Editing a minibinder against an MGH1-like glycoside hydrolase domain

The target is the mannosylglycerate hydrolase MGH1-like glycoside hydrolase domain-containing protein from Rhodobacterales.

Target sequence: MAGFALKRLLDSAPDLRAKARPLLAQITAWHRWFHATRDPQGTGLVAIIHPWESGRDNSVDWDRPFERVPTEGITPYTRRDAQHADPARRPTKEQYGRYIWLVERFRDLGWQTEKLHDASPFQVIDPGFNAIPIRSCLDLADLADALVEPELAQESRNMAERGLAALSSLWSEGRGQYLCLDRVTGEVVGG
Starting minibinder, the first template: NKKKKYEKLFKLFIKIMNKFSKKFKKYYFDPSIKFDDLEEVKDYFQLNFKFYRKLYKLVAKIN

Predicted complex (target, then binder):
């Protein structure tokens, strides 16, 4: 997203391109971090490890990936409305209990970024979530070329091309749409 | 007038980038990070989504 927004702005205001040069390295470092921590096997696509990351809470795409996430043994949260309630016994609370289970798992790991992906039973490739950083990398590569930053351009282009190639494997001809992938099982989900 | 508009939008982009970078470092690189409540945990997971929404609003102002 940052590469897209920056390119849109600089295409309208080319005089500002030189001032944007330090931002290229910063945005590239952020894309690199995203892949290092959410794509440790180098597939080209990043995983979400919690549904809150998607902006699509309660999507049916999460139902199958959630089957592995426990609903029991979670600490009651400190809000006054549900201190003694058993989240696993209510339909909406059952799914919220899985959200809390993931939170407690990550808390037990001390929120150590490099440990969270592989420790999460919920690892989902969301095509919509990936399209944004792929577009950002393409636009950043174009900006890097324009600013004569060939190493940043090549790095950003490589990330985008790997992402696009992997994303094409998620296209369903029968459904006319991209589908989610459960990274743990390798199953295509959603649709 | 348009030149001043784009200079303001560029400063706004920098401000958004700086604010995101500060939270990014706090949330992902602080080895002592702890969260006091679930709203802070939710903000941790939604950081990228909230950042994307701010940038979409900026892009809408370019035209």
């Amino acid at each position: 997203m940052a590469g897209f927004a920056l390119k849109r702005l600089l295409d309208s205001a080319p005089d500002l391109r030189a001032k944007a040069r330090p931002l290229l390295a910063q945005i590239t470092a952020w894309h690199r971090w995203f892949h290092a921590t959410r794509d440790p096997q180098g597939t080209g696509l990043v995983a979400i490890i919690h549904p809150w990351e998607s902006g699509r809470d309660n999507s049916v795409d999460w139902d199958r990936p959630f089957e592995r996430v426990p609903t029991e043994g979670i600490t009651p949260y400190t809000r006054r409305d549900a201190q003694h309630a058993d989240p696993a016994r209510r339909p909406t609370k059952e799914q919220y209990g899985r959200y809390i289970w993931l939170v407690e798992r990550f808390r037990d790991l001390g929120w150590q970024t490099e440990k969270l992906h592989d420790a999460s039973p919920f690892q989902v490739i969301d095509p919509g979530f990936n399209a944004i950083p792929i577009r950002s990398c393409l636009d950043l590569a174009d900006l890097a070329d324009a600013l004569v930053e060939p190493e940043l351009a090549q790095e950003s282009r490589n990330m985008a091309e790997r992402g696009l190639a992997a994303l094409s494997s998620l296209w369903s001809e029968g459904r006319g749409q991209y589908l989610c992938l459960d990274r743990v099982t390798g199953e295509v989900v959603g649709g | 007038n348009k030149k001043k508009k784009y200079e303001k939008l560029f400063k706004l982009f920098i401000k958004i980038m700086n604010k995101f970078s500060k939270k990014f470092k706090k949330y992902y690189f602080d080895p002592s990070i702890k969260f006091d409540d679930l709203e802070e945990v939710k903000d941790y997971f939604q950081l990228n989504f909230k950042f994307y929404r701010k940038l979409y609003k900026l892009v809408a102002k370019i035209n």

Every structure and every binding outcome below is computed, not measured, and any of them could be wrong.

The first mutant is F13->Q/I62->Q. F13 lies in the binder's first helix, against the target's A5, L6 and L23; I62 lies in the loop at the far end of the chain, against the target's R8 and L9. What happens when both greasy side chains become polar amides?

Prediction: the mutant is far less likely to bind, by the model, so the template stays as it was. Neither glutamine keeps a steady contact with the target, and F10 loses its touch on the target's L23, while N48 gains a hydrogen bond to W30. A likely reason is that a polar side chain is a poor partner for the nonpolar residues here, though the pair doesn't show which edit costs more.

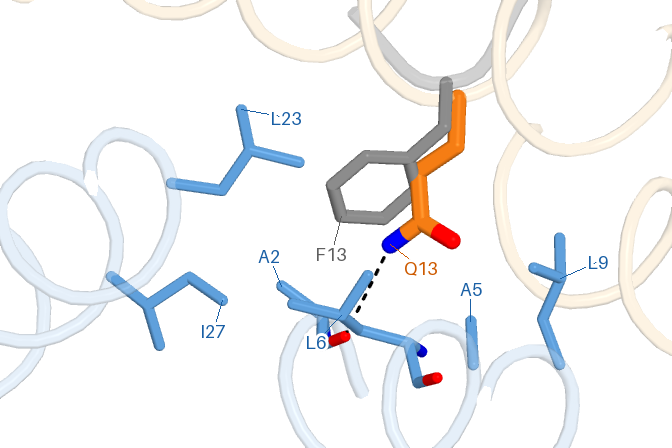
F13->Q, with the old side chain in gray, the new one in orange and the target's A2, A5, L6, L9, L23 and I27 in blue. Dashes in these pictures mark polar contacts in a single prediction; a bond that most other predictions lack is treated as absent in the text.

The next mutant is E7->L/V59->L. E7, in helix 1, only grazes the target's L16. V59, near the end of helix 2, sits against the target's F4, A5 and R8. Does more grease at both places help?

Prediction: it makes almost no difference, and the template is kept. L7 still only grazes L16, and L59 holds all of valine's contacts while adding M1. Leucine is as nonpolar as valine and only a little larger, which probably explains why the site accepts it.

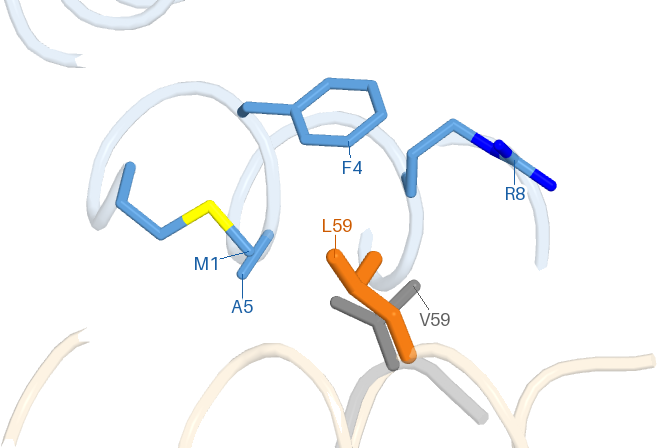
V59->L beside the target's M1, F4, A5 and R8.

Now take V41->I/Y56->M, both in helix 2. V41 packs against the target's V103 and W111, while Y56 has no steady contact with the target. Is there anything to gain from a slightly larger side chain at one and a flexible one at the other?

Prediction: the mutant is about as likely to bind as the template, by the model, and isn't carried forward. I41 touches the same two residues as valine did, and M56 now reaches F4, but F45 loses I49. One contact gained and one lost may simply offset each other.

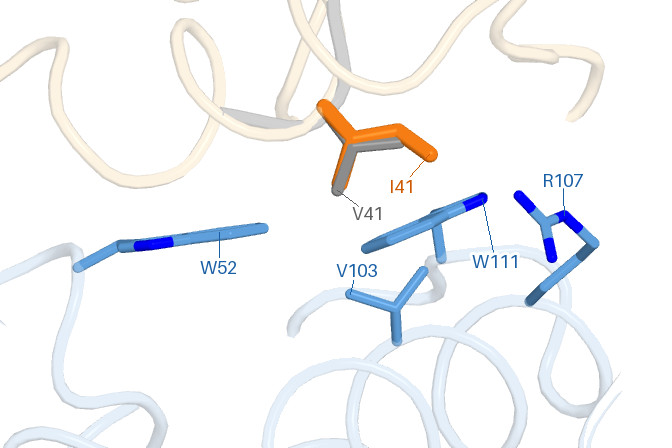
V41->I beside the target's W52, V103, R107 and W111.

F49->Y/V59->Y puts a tyrosine at two places in helix 2. F49 rests on the target's G55, and V59 on F4, A5 and R8. Can both positions take a ring that carries a hydroxyl?

Prediction: they can, with binding expected to be about the same, and the template stands. Both tyrosines keep every contact of the residues they replace. Elsewhere F13 reaches A2, Y52 reaches F4, and the backbone of P31 hydrogen-bonds to Q112, yet these additions bring no predicted gain. The contacts don't say why.

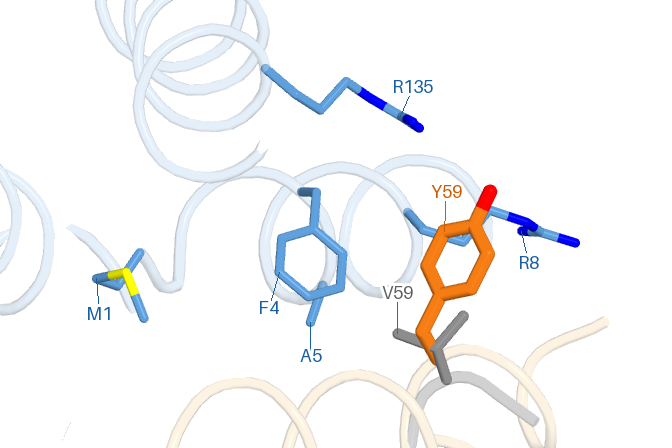
V59->Y beside the target's M1, F4, A5, R8 and R135.

The mutant Y52->D/Y56->L removes two tyrosines from helix 2. Y52 packs against the target's M1 and I132; Y56 has no steady contact. Would you expect an acid to do as well as an aromatic ring at position 52?

Prediction: this mutant is more likely to bind, by the model, and becomes the new template, so D52 and L56 are carried forward. D52 still touches M1 but gives up I132, and L56 makes no steady contact, just like the tyrosine before it. The contacts don't explain the improvement, and the two edits can't be separated.

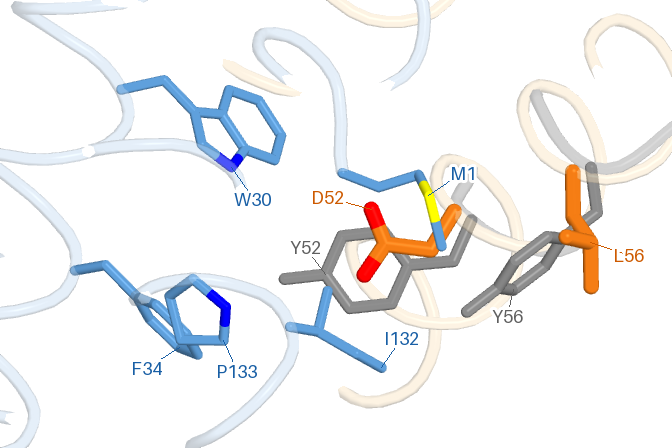
Y52->D and Y56->L beside the target's M1, W30, F34, I132 and P133.

On the new template, consider F10->L/S32->N. F10, in helix 1, lies across the target's L9, L16, K19, A20 and L23. S32, in the loop between the helices, touches nothing steadily. How much does the large ring at position 10 matter?

Prediction: less than its contacts suggest, since binding is predicted to be about the same; the template is unchanged. L10 keeps only L9 and L16, N32 still has no steady contact, and E7 now packs against L16. Leucine remains nonpolar, which may be enough to hold this greasy patch.

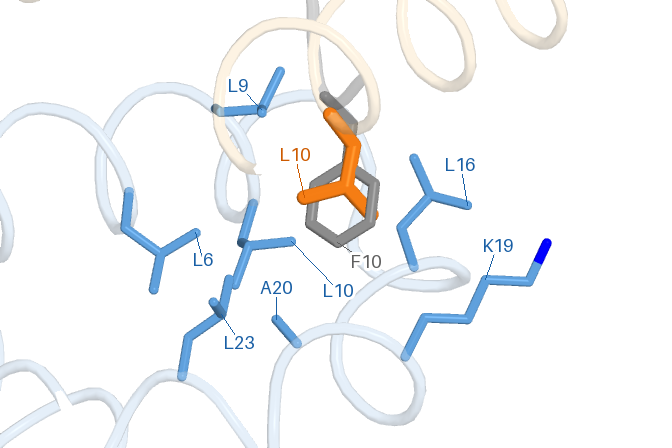
F10->L beside the target's L6, L9, L10, L16, K19, A20 and L23.

Y6->H/F29->I changes both ends of helix 1. Y6 packs against the target's L9, S12 and A13, and F29 against W33. What if the first becomes a smaller, more polar ring and the second loses its ring altogether?

Prediction: the model sees no real change, and the template remains. H6 keeps S12 and A13 but not L9, and I29 merely grazes W33. Around them P31 gains W111, F35 trades W111 for V103 and E104, and the binder's L9 loses the target's L9. Both positions seem tolerant, perhaps because neighboring contacts make up for what is lost.

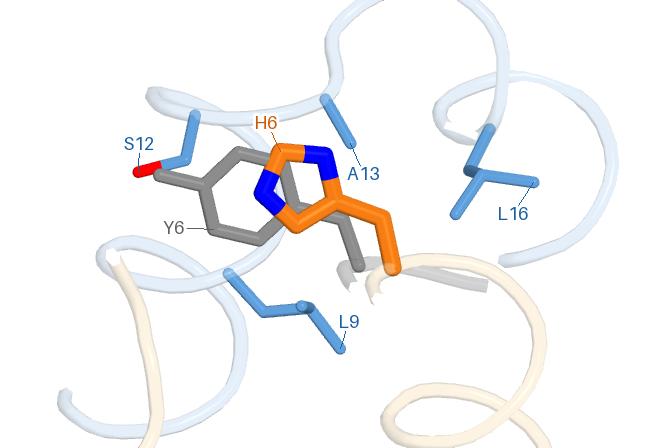
Y6->H beside the target's L9, S12, A13 and L16.

In F24->Q/V41->I, F24 of helix 1 packs against the target's W30 and W33, and V41 of helix 2 against V103 and W111. Isoleucine at 41 has been seen already, with a different partner and an earlier template. Can glutamine stand in for phenylalanine beside two tryptophans?

Prediction: the mutant is predicted to bind better and becomes the template, carrying Q24 and I41 forward along with D52 and L56. Both new side chains keep the contacts of the old ones. N48 gains F34, while the binder's L9 loses the target's L9. The contacts at the edited positions give no clear reason for the gain, and neither edit can claim it alone.

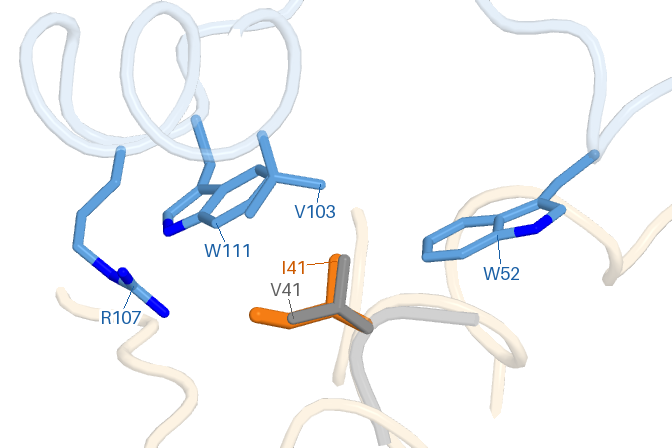
V41->I beside the target's W52, V103, R107 and W111.

The mutant Y28->A/F49->P trims one aromatic and replaces another. Y28, near the end of helix 1, packs against the target's W33; F49, in helix 2, packs against S54 and G55. Tyrosine was accepted at 49 earlier. Is proline?

Prediction: together these edits make binding far less likely, by the model, and the template is kept. A28 loses W33 and only grazes T113, while P49 touches E53 and G55 but no longer S54. Alanine is too small to replace a tyrosine ring, and proline fits poorly inside a helix, so either edit could be to blame.

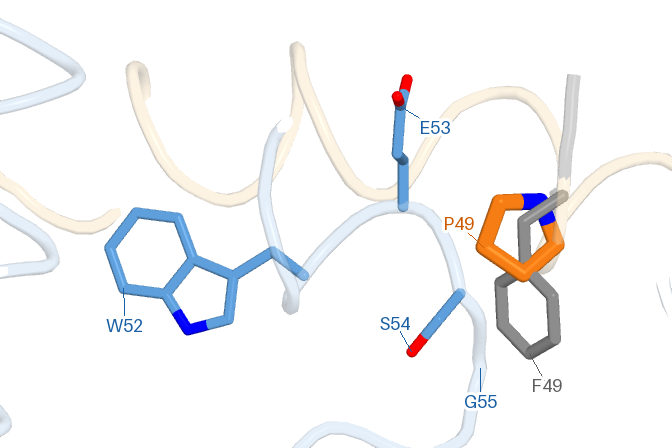
F49->P beside the target's W52, E53, S54 and G55.

F20->L/L55->E edits both helices. F20 packs against the target's W30, and L55 against M1, A2 and A5. What does a smaller side chain at one place and a negative charge at the other do?

Prediction: the mutant is predicted to bind far worse, and the template holds. Neither L20 nor E55 keeps a steady contact. N48 loses F34, and D52 and L56 both lose M1, though F51 gains it. A charged side chain is a likely misfit among M1, A2 and A5, but the share owed to F20->L stays unknown.

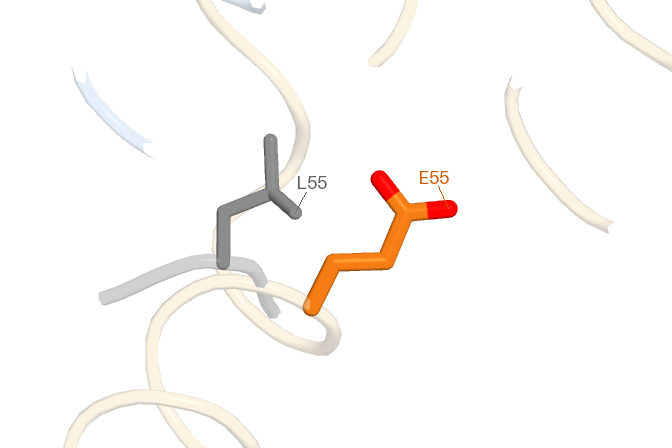
L55->E, with the old binder laid onto the new pose and no target residue close enough to be drawn.

In K3->E/F35->Y, K3 sits near the start of helix 1 and just grazes the target's D15, while F35, in the loop, packs against W111. Does reversing the charge, or adding a hydroxyl, change much?

Prediction: this one is less likely to bind, by the model, so the template stays. E3 has no steady contact. Y35 keeps W111, and its backbone hydrogen-bonds to R107, as Y28's backbone does to T113. Against that, I14 loses L23 and N48 loses F34. One plausible cost is that glutamate carries the same negative charge as the nearby D15, where lysine carried the opposite one.

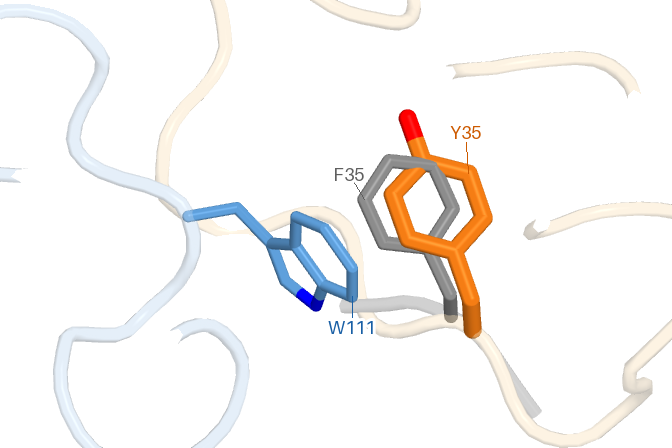
F35->Y beside the target's W111.

F10->V/F45->I shortens two phenylalanines. F10 covers the target's L9, L16, K19, A20 and L23; F45, in helix 2, touches H50, W52, E53, F106 and W111. Leucine at position 10 made little difference before. Will these two smaller side chains also pass?

Prediction: they don't, as the mutant is predicted to bind worse and the template is retained. V10 loses A20 and L23, and I45 loses F106 and W111. Y6 also loses L9, and N48 loses F34. There are gains too: E7 on L16, the binder's L9 on the target's L9, and a hydrogen bond from Y44's side chain to the backbone of W111. The likeliest cost is lost size, and at 45 lost aromaticity beside F106 and W111.

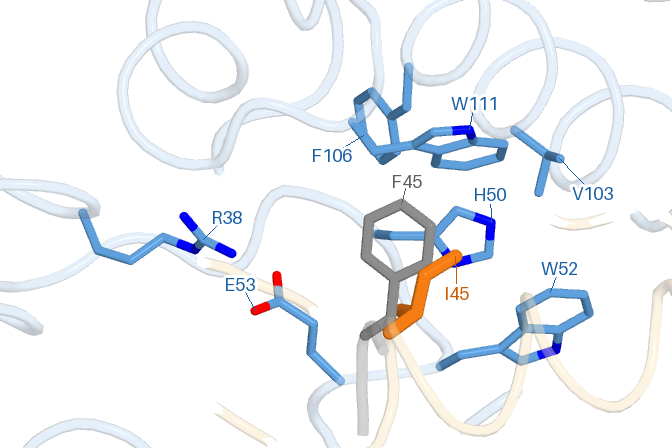
F45->I beside the target's R38, H50, W52, E53, V103, F106 and W111.

F20->Y/L55->I returns to two positions with gentler changes. F20 touches the target's W30, and L55 touches M1, A2 and A5. Does keeping the ring at 20 and the grease at 55 rescue them?

Prediction: not fully, for the mutant is still less likely to bind than the template, by the model, and isn't kept. Y20 loses its steady contact with W30, and I55 holds only M1. Y28's backbone gains a hydrogen bond to T113. Tyrosine's polar hydroxyl may suit this spot less well than plain phenylalanine, but the two edits came together.

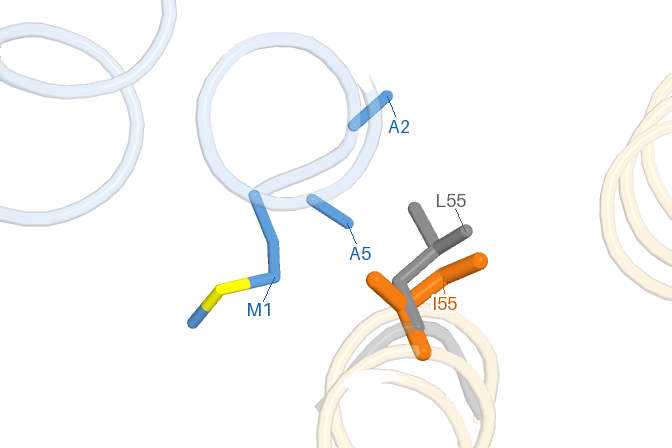
L55->I beside the target's M1, A2 and A5.

In F51->I/D52->I, two neighbors in helix 2 become isoleucine. F51 packs against the target's A2 and W30; D52 touches M1 and hydrogen-bonds through its side chain to M1's backbone. Is grease a fair exchange for a ring and an acid?

Prediction: the mutant is predicted to bind worse, leaving the template in place. I51 has no steady contact, while I52 packs against M1 and I132 but can't form the side-chain hydrogen bond. The binder's L9 gains the target's L9, and Y28's backbone gains T113. The loss probably reflects the missing ring, the missing polar group, or both.

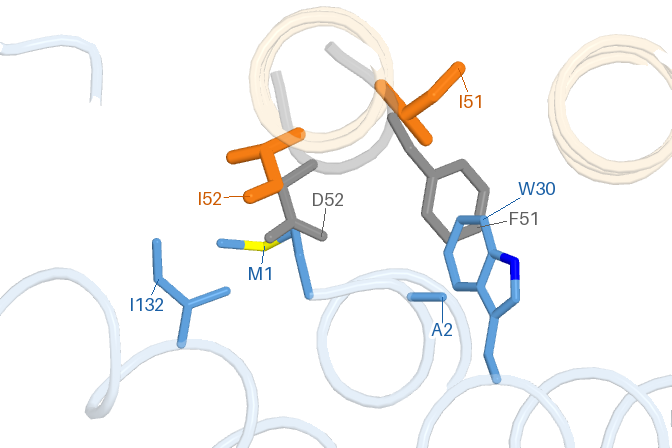
F51->I and D52->I beside the target's M1, A2, W30 and I132.

F35->L/V59->K changes a loop residue and one in helix 2. F35 packs against the target's W111, and V59 against F4 and A5. Leucine and tyrosine were both accepted at 59. Is lysine?

Prediction: in this pairing, binding is expected to be worse, and the template doesn't change. L35 keeps W111. K59 keeps F4, loses A5 and touches R8, and L38 loses I100. The backbones of Y28 and P31 gain hydrogen bonds to T113 and Q112. Lysine and R8 are both positively charged, so repulsion is a reasonable suspect.

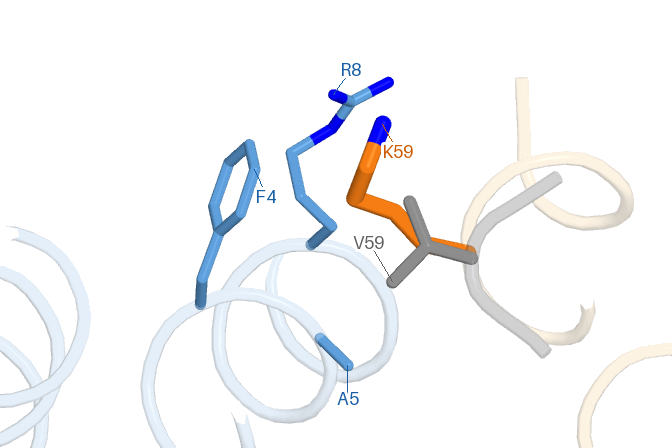
V59->K beside the target's F4, A5 and R8.

M17->D/L47->M pairs an edit in helix 1 with one in helix 2. M17 packs against the target's Q26 and I27, L47 against W30 and W33. Can an acid at 17 make up in hydrogen bonding what it gives up in grease?

Prediction: apparently not, since the mutant is less likely to bind, by the model, and the template stands. D17 does hydrogen-bond to Q26 but loses I27, and M47 has no steady contact. N48 loses F34, while the binder's L9 gains the target's L9 and Y28 gains W30. A charged group is a weak match for nonpolar I27, though the change at 47 may matter as much.

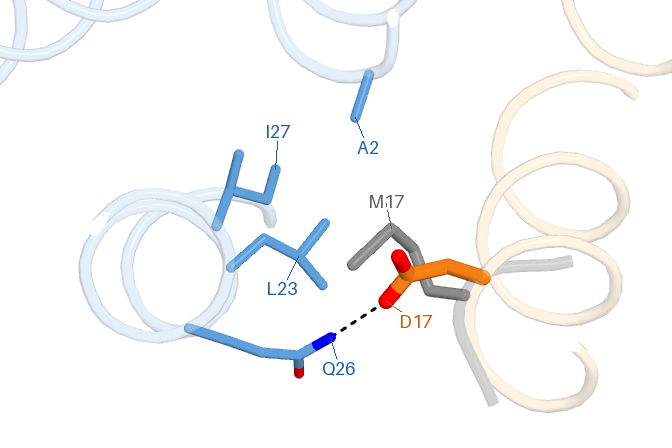
M17->D beside the target's A2, L23, Q26 and I27.

The overall best is therefore the template carrying F24->Q, V41->I, Y52->D and Y56->L, which is predicted to bind better than the starting design.

Final sequence: NKKKKYEKLFKLFIKIMNKFSKKQKKYYFDPSIKFDDLEEIKDYFQLNFKFDRKLLKLVAKIN

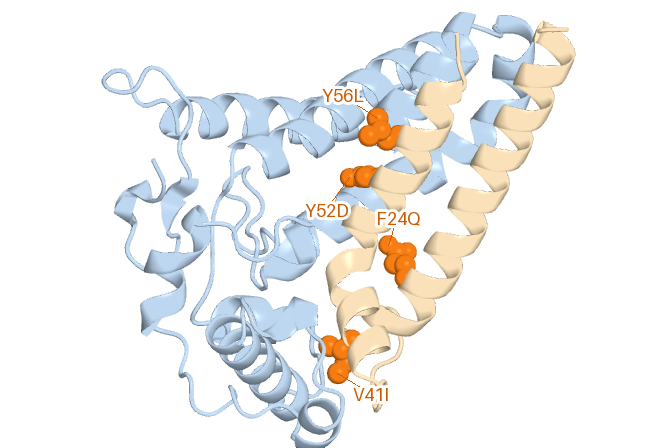
The whole final complex, with the target in pale blue, the binder in pale orange and the side chains that differ from the start as orange spheres.

What does this target want from a binder? The predictions favor a greasy, largely aromatic face built from both helices. On helix 1, F13 and M17 call for nonpolar side chains, and position 10 accepts leucine as well as phenylalanine; valine there appeared only in a weaker pair. F20 looks best left alone, since leucine and tyrosine both lost W30, though each came with a change at L55. Y28 is worth keeping as an aromatic facing W33. On helix 2, F45, L47, F51 and L55 are best kept as they are, and position 59 takes valine, leucine or tyrosine. Position 49 accepts either phenylalanine or tyrosine. At the loop end, I62 should stay nonpolar.

Polar side chains aren't ruled out everywhere: Q24 and D52 both belong to the best design, although each arrived with a partner. The things to avoid are glutamine at 13 and 62, acids at 17 and 55, lysine near R8, and proline within helix 2. Because these edits were tried in pairs, each warning applies to a position under suspicion, not one proven to be at fault.